Nanobody binding to an ArsR family regulator

The target is an ArsR family transcriptional regulator from Campylobacteraceae, possibly a single domain of it.

Target sequence: MVLNLTNSLQIYKKLLGEKKVEIIEFLATSPDKYGFINLTIDEICKATNSSKPTVIDTLALLRKKGVMKRIKNGVYKLTL

Starting nanobody, numbered sequentially along the chain: QVQLQESGGGLVQAGGSLRLSCKASGITVDEYKMTWYRQAPGKERELVALILNNGHSKTVDSVKGRFTISRDNVQNTVYLEMNNLKPEDTAVYYCNARNAFYDPDYWGQGTQVTVSS

The predicted pose of the binder on its target:
């Protein structure tokens, strides 16, 4: 995490909780060269040491807000 | 034909180190999510580490700080560097390759790692 993002990161942590921010940051760095995130829910859980309900809630929030689309099971795309 | 060939397993005393290799043919490792799994007798296969197409990698908490996954695109090989090995790390280690769209998962045949106390 770069130091010039510290205020924004703290705001996001207050709004969403630290674990959801961690999951979002991981997903944001995960797209391949075609823009696809190739991660199952179990892989996200284990890579971020997060509970399955927390990962599912985070994915649902991103999809509800229109910033991520589920292409198929285990494949997502950011729609920023 | 796609093949994943694991190597580098063996018998090592607790506290020791091993480096596993997964050499791929028929695919290029940087176009796949490459994953190491392990399976101990009587247990389910479990994730150990993954390296994404873009080169970012993660390890699970139980091996964090001890295991490192890496990729050499020139040799078309993925490595698992294992340090400070413990008896609970004893398992068959499998290499897996997954692409989002075109192929089913590819699996190697596994390499045995045995850590004696």

All structures and binding effects here are a model's best guesses, and none has been measured.

Trial 1. What do the binder changes K33L in CDR1 and nearby T35H do to the starting design, our first parent?

Prediction: The variant is a far poorer predicted binder. Binder K33 forms a salt bridge with target E43 and hydrogen-bonds to the backbone of target N38, while binder T35 only grazes E43. The variant cannot be placed reliably, but losing a positive charge beside that glutamate is a plausible cause.

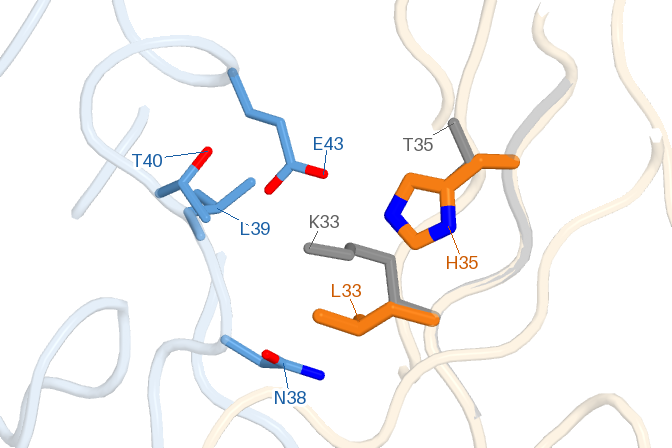
K33L and T35H, laid onto the parent's pose near target N38 and E43, with old side chains gray, new ones orange and target residues blue. In every panel, a dashed line is a polar contact in that particular model; a bond that most other predictions lack is treated as absent in the text.

Trial 2. How does the binder respond to H56V and K58R, both in CDR2?

Prediction: It outperforms the parent in silico by a wide margin and becomes the new parent. Valine still rests against target T29, though without histidine's hydrogen bond to that backbone. Arginine, like lysine, lies against target F26 and A47. Its flat, charged tip may suit the aromatic ring, but the contacts alone do not explain the gain.

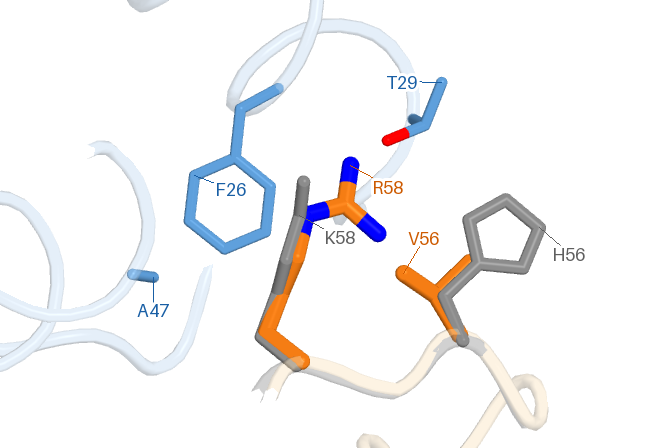
H56V and K58R beside target F26, T29 and A47.

Trial 3. What follows from R58Y in CDR2 with D103S in CDR3?

Prediction: Binding is predicted to diminish sharply, and the parent stays. Binder R58 covers target F26 and A47, whereas D103 only brushes target K72. No dependable pose emerges. A rigid ring may fit less well than a flexible chain at 58, though the lost negative charge at 103 could also matter.

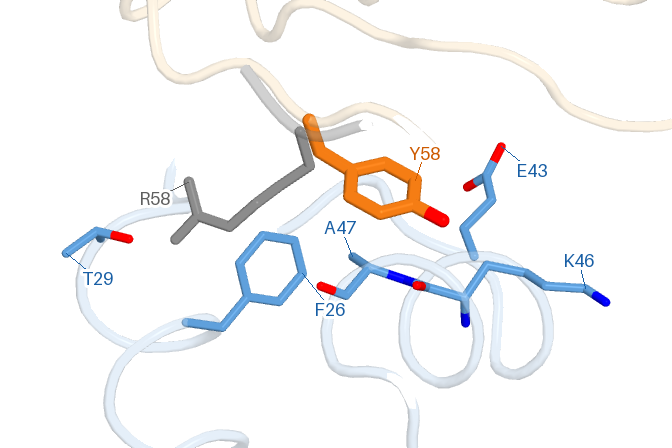
R58Y among target F26, E43, K46 and A47.

Trial 4. What happens with A100Q and F101L, neighbors in CDR3?

Prediction: This pair is greatly inferior by the score and is dropped. Binder A100 sits against target N38 and V75, with a backbone hydrogen bond to K72. Glutamine gives these up for contact with target F36. The leucine at 101 finds no lasting partner, where phenylalanine touched F36, so the loop seems to lose its seat.

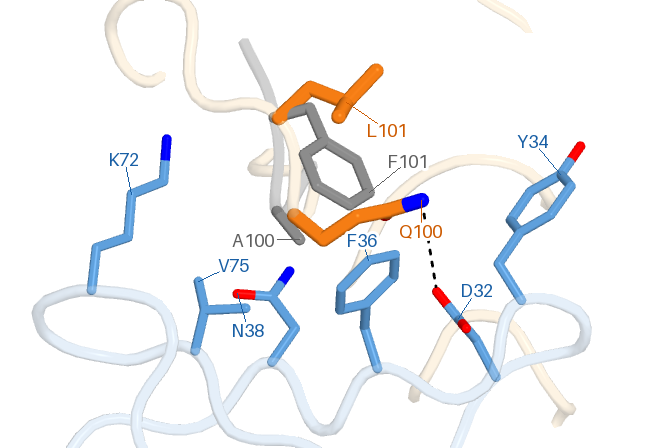
A100Q and F101L near target F36, N38, K72 and V75.

Trial 5. And if A100Q is paired with N53A in CDR2?

Prediction: The result is a better predicted binder, and both changes are carried forward. Glutamine keeps the hold on target V75 and K72, reaches F36, and hydrogen-bonds to D32 and N38. Alanine at binder 53 largely withdraws from target D32. Binder K33 and R98 each give up a contact with target N38, and F101 leaves F36. The new polar bonds may outweigh these losses, but neither change is tested alone.

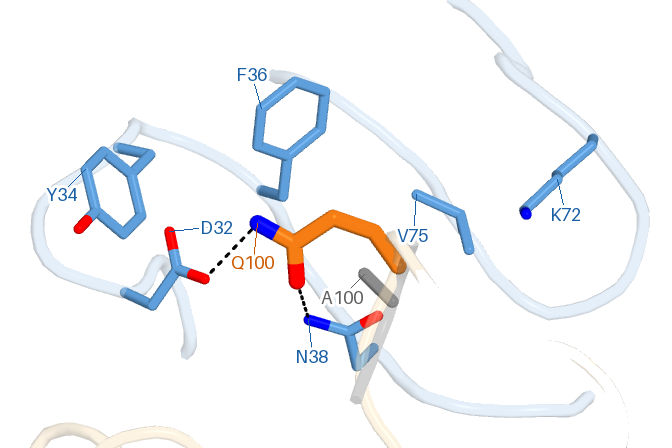
A100Q with target D32, F36, N38, K72 and V75.

Trial 6. What is the effect of E31Y in CDR1 with N54S in CDR2?

Prediction: The variant underperforms in silico and is set aside. Binder E31's salt bridge with target K33 gives way to a tyrosine resting on target K33 and Y34. Binder N54 hydrogen-bonds to the backbone of target T29 and P31, but the shorter serine reaches only T29. Added packing of binder L52 and V56 on target F26 apparently does not compensate.

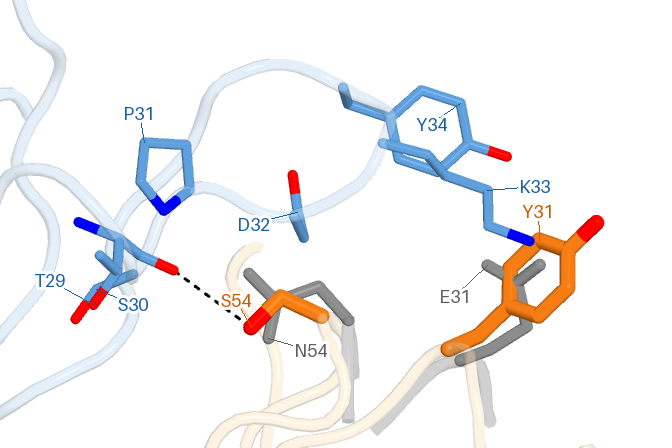
E31Y and N54S near target T29, P31, K33 and Y34.

Trial 7. How do F101L and P104E in CDR3 fare?

Prediction: They are predicted to boost binding, and the variant becomes the parent. Binder F101 has no stable contact by now, whereas leucine settles against target F36 and V75 and bonds through its backbone to K72. Position 104 stays off the target. Binder R98 gains a salt bridge with target E43, and Q100 trades target D32 and F36 for a bond to the G74 backbone. The same Q100 and L101 fare badly in trial 4, so their value seems to depend on positions 53 or 104.

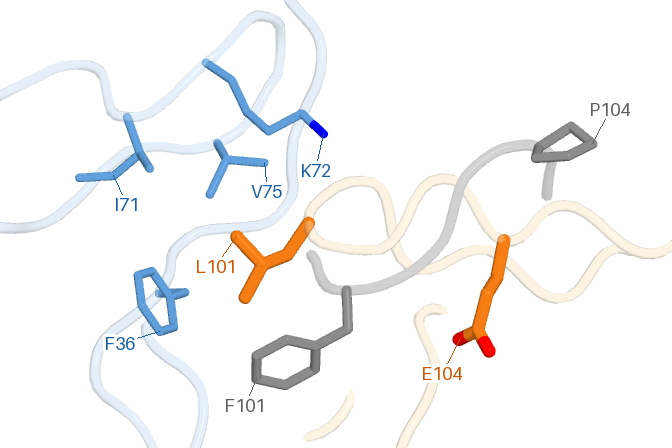
F101L and P104E with target F36, I71, K72 and V75.

Trial 8. What comes of L52W in CDR2 together with L101F?

Prediction: The design falls far below the parent in silico and is discarded. Binder L52 nestles against target S30 and L39, and L101 against target F36 and V75. The new complex is too uncertain to read. Earlier parents accommodate phenylalanine at 101, so the bulky tryptophan is the likelier problem.

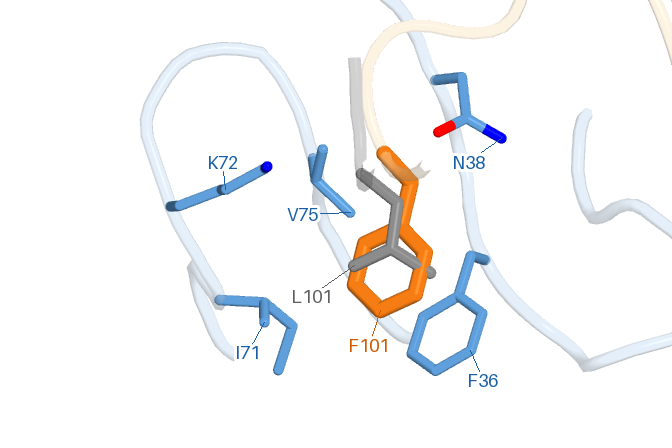
L101F beside target F36, K72 and V75.

Trial 9. What about L52S and R58V in CDR2?

Prediction: This is a much poorer predicted binder, so the parent stands. Serine loses leucine's contact with target S30 and L39, and valine retains target A47 but not F26. Binder V56 also leaves target T29. Both replacements are probably too short to cover this largely nonpolar surface.

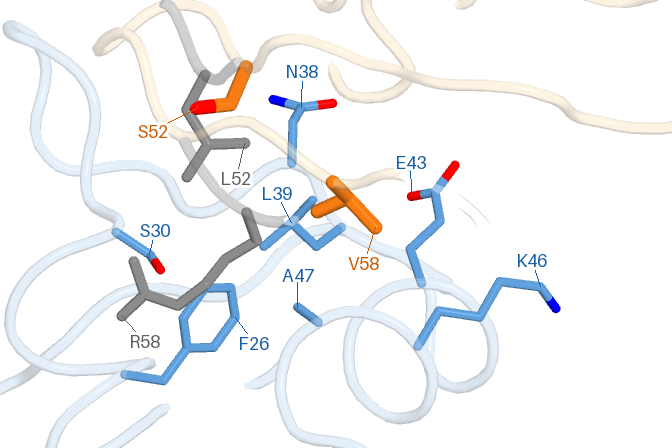
L52S and R58V near target F26, S30, L39 and A47.

Trial 10. How does K33L in CDR1 combine with Q100F in CDR3?

Prediction: The combination is far inferior by the score and is not kept. Leucine touches target L39 but loses lysine's bonds to target E43 and N38. Phenylalanine preserves the backbone bonds at binder 100 and lies against target T40 and G74. Binder L47 and L50 come away from E43, although binder Y37 gains a hydrogen bond to it. As in trial 1, the missing charge is a suspect.

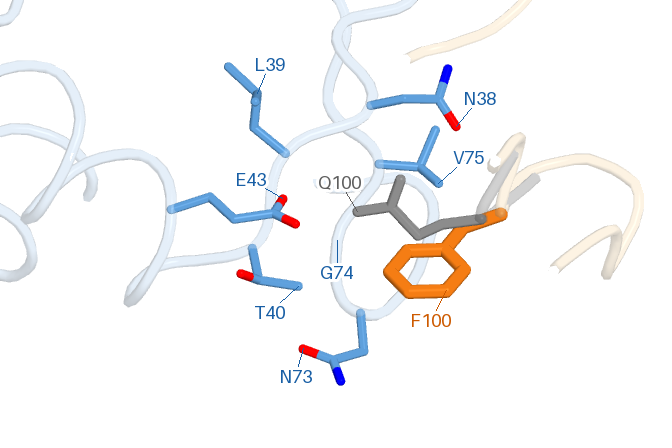
Q100F among target N38, T40, E43 and G74.

Trial 11. What do A53V and N54D do in CDR2?

Prediction: They are expected to diminish binding greatly, and neither is retained. Valine makes fuller contact with target D32 than alanine does. Aspartate, however, loses asparagine's hydrogen bonds to the target T29 and P31 backbone, probably because it cannot donate to carbonyl oxygens. Binder E31 also loses its salt bridge, and L52 slips off target L39.

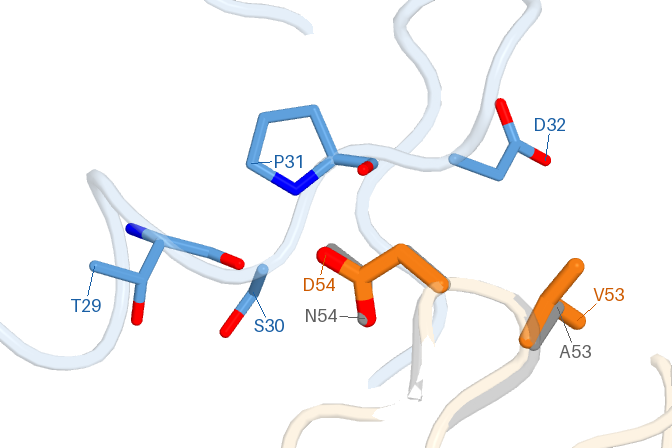
A53V and N54D along target T29, S30, P31 and D32.

Trial 12. What results from N99T and L101G in CDR3?

Prediction: The variant underperforms heavily in silico, leaving the parent in place. Threonine hydrogen-bonds to target D32, where asparagine only skimmed N38. Glycine bonds through its backbone to target N38 and K72 but has no side chain to cover F36 and V75. The binder shifts, with packing on target E43 and L39 lost, which suggests that L101 helps hold it in position.

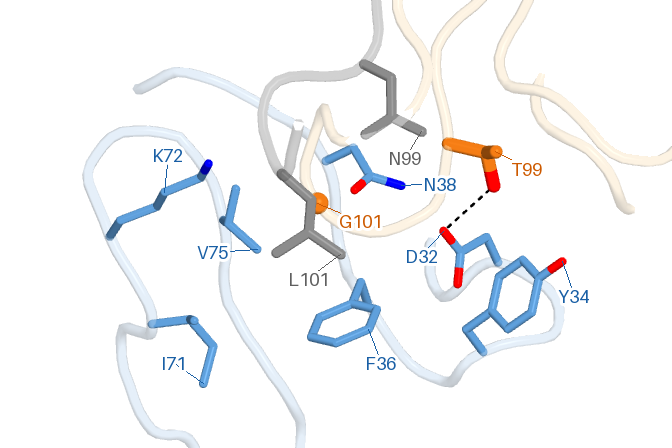
N99T and L101G near target D32, F36, N38 and V75.

Trial 13. How does the design take E31A in CDR1 with N99D in CDR3?

Prediction: Predicted binding drops steeply, and the parent is kept. Alanine loses the salt bridge with target K33 and finds nothing in its place, while aspartate turns a glancing contact with target N38 into a hydrogen bond. The lost charge pair may dominate, though the aspartate could have its own cost.

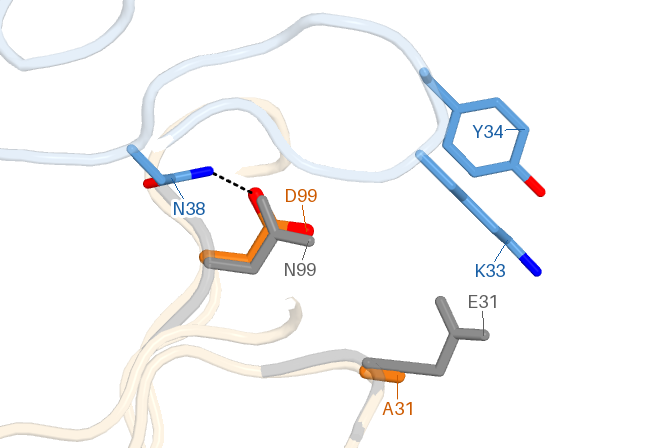
E31A and N99D with target K33, Y34 and N38.

Trial 14. What happens when CDR3 carries Q100Y and L101F?

Prediction: The variant is about level with the parent by the score and does not replace it. Tyrosine keeps the backbone bonds to target N38 and K72, spreads over T40 and G74, and hydrogen-bonds to E43. Phenylalanine makes the same contacts as leucine. Binder K33, L47 and L50 stop packing against target E43, so gains and losses may cancel.

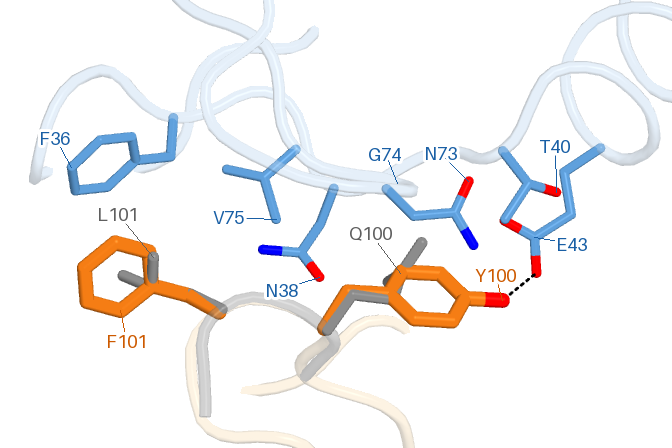
Q100Y and L101F among target F36, N38, T40, E43 and V75.

Trial 15. What is the outcome of E31S and K33I in CDR1?

Prediction: The design is a far poorer predicted binder and goes no further. Serine loses contact with target K33, and isoleucine leans on target N38 with no bond to E43. New hydrogen bonds from binder R98 and N99 to target N38 apparently cannot make up for the missing charge pairs.

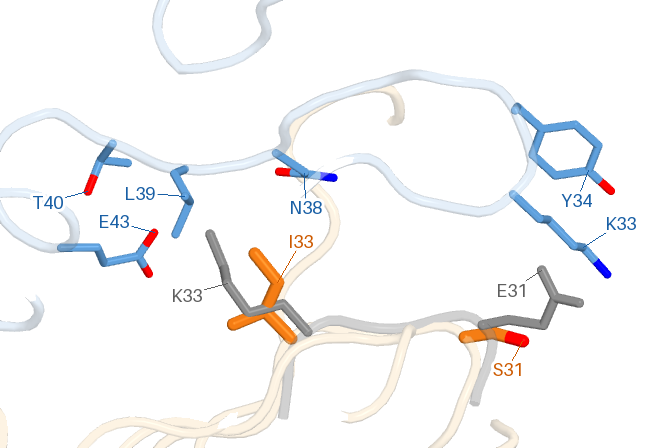
E31S and K33I near target K33, N38 and E43.

Trial 16. What do E31A in CDR1 and L52Y in CDR2 do together?

Prediction: They leave the design markedly inferior by the score, and the parent remains. Alanine cannot pair with target K33, and tyrosine puts a ring where leucine fits against target S30 and L39. The model finds no trustworthy arrangement, so crowding is only an inference, though it echoes trial 8.

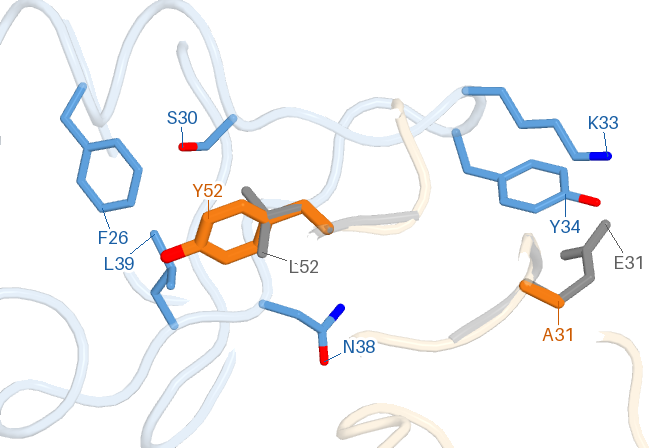
E31A and L52Y, laid onto the parent's pose near target S30, K33 and L39.

Trial 17. How do L52E and R58K in CDR2 compare with the parent?

Prediction: They underperform it in silico and are not adopted. Glutamate keeps leucine's contacts with target S30 and L39 and adds a hydrogen bond to S30. Lysine touches target F26 and A47, as arginine does. The contacts do not account for the decline, which may reflect a charge placed against L39 or the reversal of a change from trial 2.

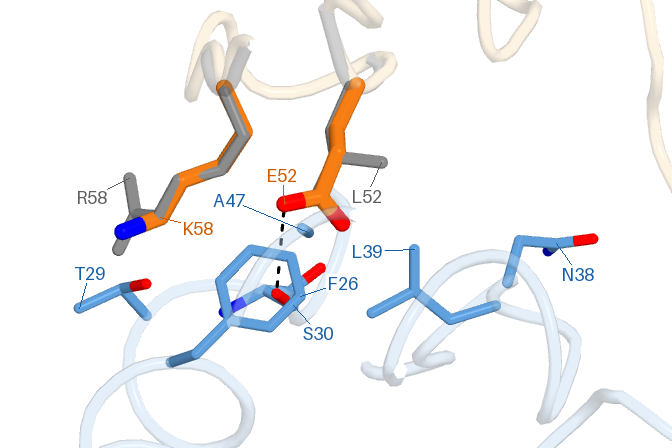
L52E and R58K beside target F26, S30, L39 and A47.

Trial 18. What follows from L101R and D103P in CDR3?

Prediction: Binding is predicted to diminish substantially, and the parent holds. Arginine leaves the nonpolar patch at target F36 and V75, loses the backbone bond to K72 and merely grazes Y34. Proline removes the salt bridge that binder D103 makes with target K72 in this parent, and may also constrain the loop.

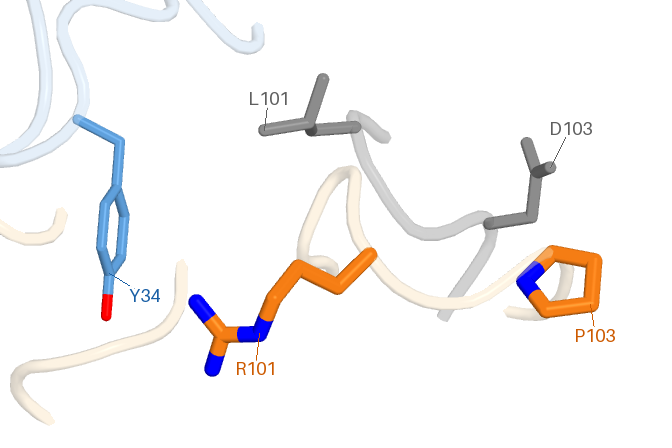
L101R and D103P near target Y34, with the old binder laid onto the new pose.

The best design overall comes from trial 7 and carries N53A, H56V, K58R, A100Q, F101L and P104E. It is a far better predicted binder than the start, with a confidently modelled interface.

Final sequence: QVQLQESGGGLVQAGGSLRLSCKASGITVDEYKMTWYRQAPGKERELVALILANGVSRTVDSVKGRFTISRDNVQNTVYLEMNNLKPEDTAVYYCNARNQLYDEDYWGQGTQVTVSS

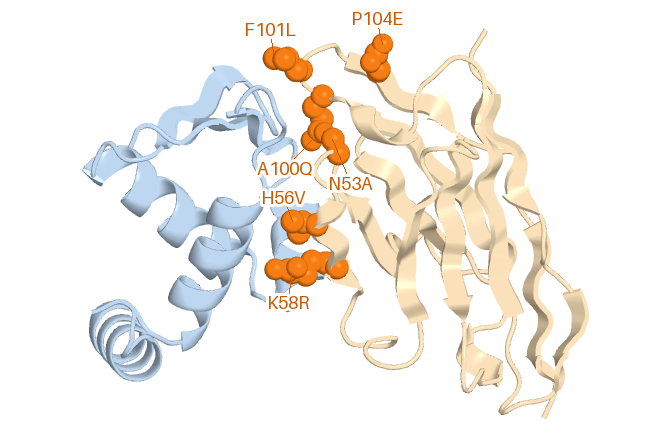
The whole final complex, with the target pale blue, the binder pale orange and side chains that differ from the start as orange spheres.

What does this target want from a binder? Since every trial pairs two changes, preferences at single positions are inferences. The predictions favor complementary charges: binder E31 against target K33, binder K33 and R98 against target E43, and binder D103 against target K72. Framework L47, V60 and D61 add packing on target E43, K46 and N49.

In CDR2, they favor a medium-sized aliphatic residue at 52 for target S30 and L39, and asparagine at 54 to bond with the target backbone. Valine at 56 suits target T29, and a long, flexible arginine at 58 suits target F26 and A47. In CDR3, they favor glutamine or tyrosine at 100, its backbone bonded to target N38 and K72, and leucine or phenylalanine at 101 to cover target F36 and V75.

The predictions argue against removing the charges at binder 31 and 33, putting rings or serine at 52 or 58 where tried, and placing glutamate at 52, aspartate or serine at 54, or glycine or arginine at 101. In these models, a new hydrogen bond seldom repays a lost salt bridge or an uncovered nonpolar patch.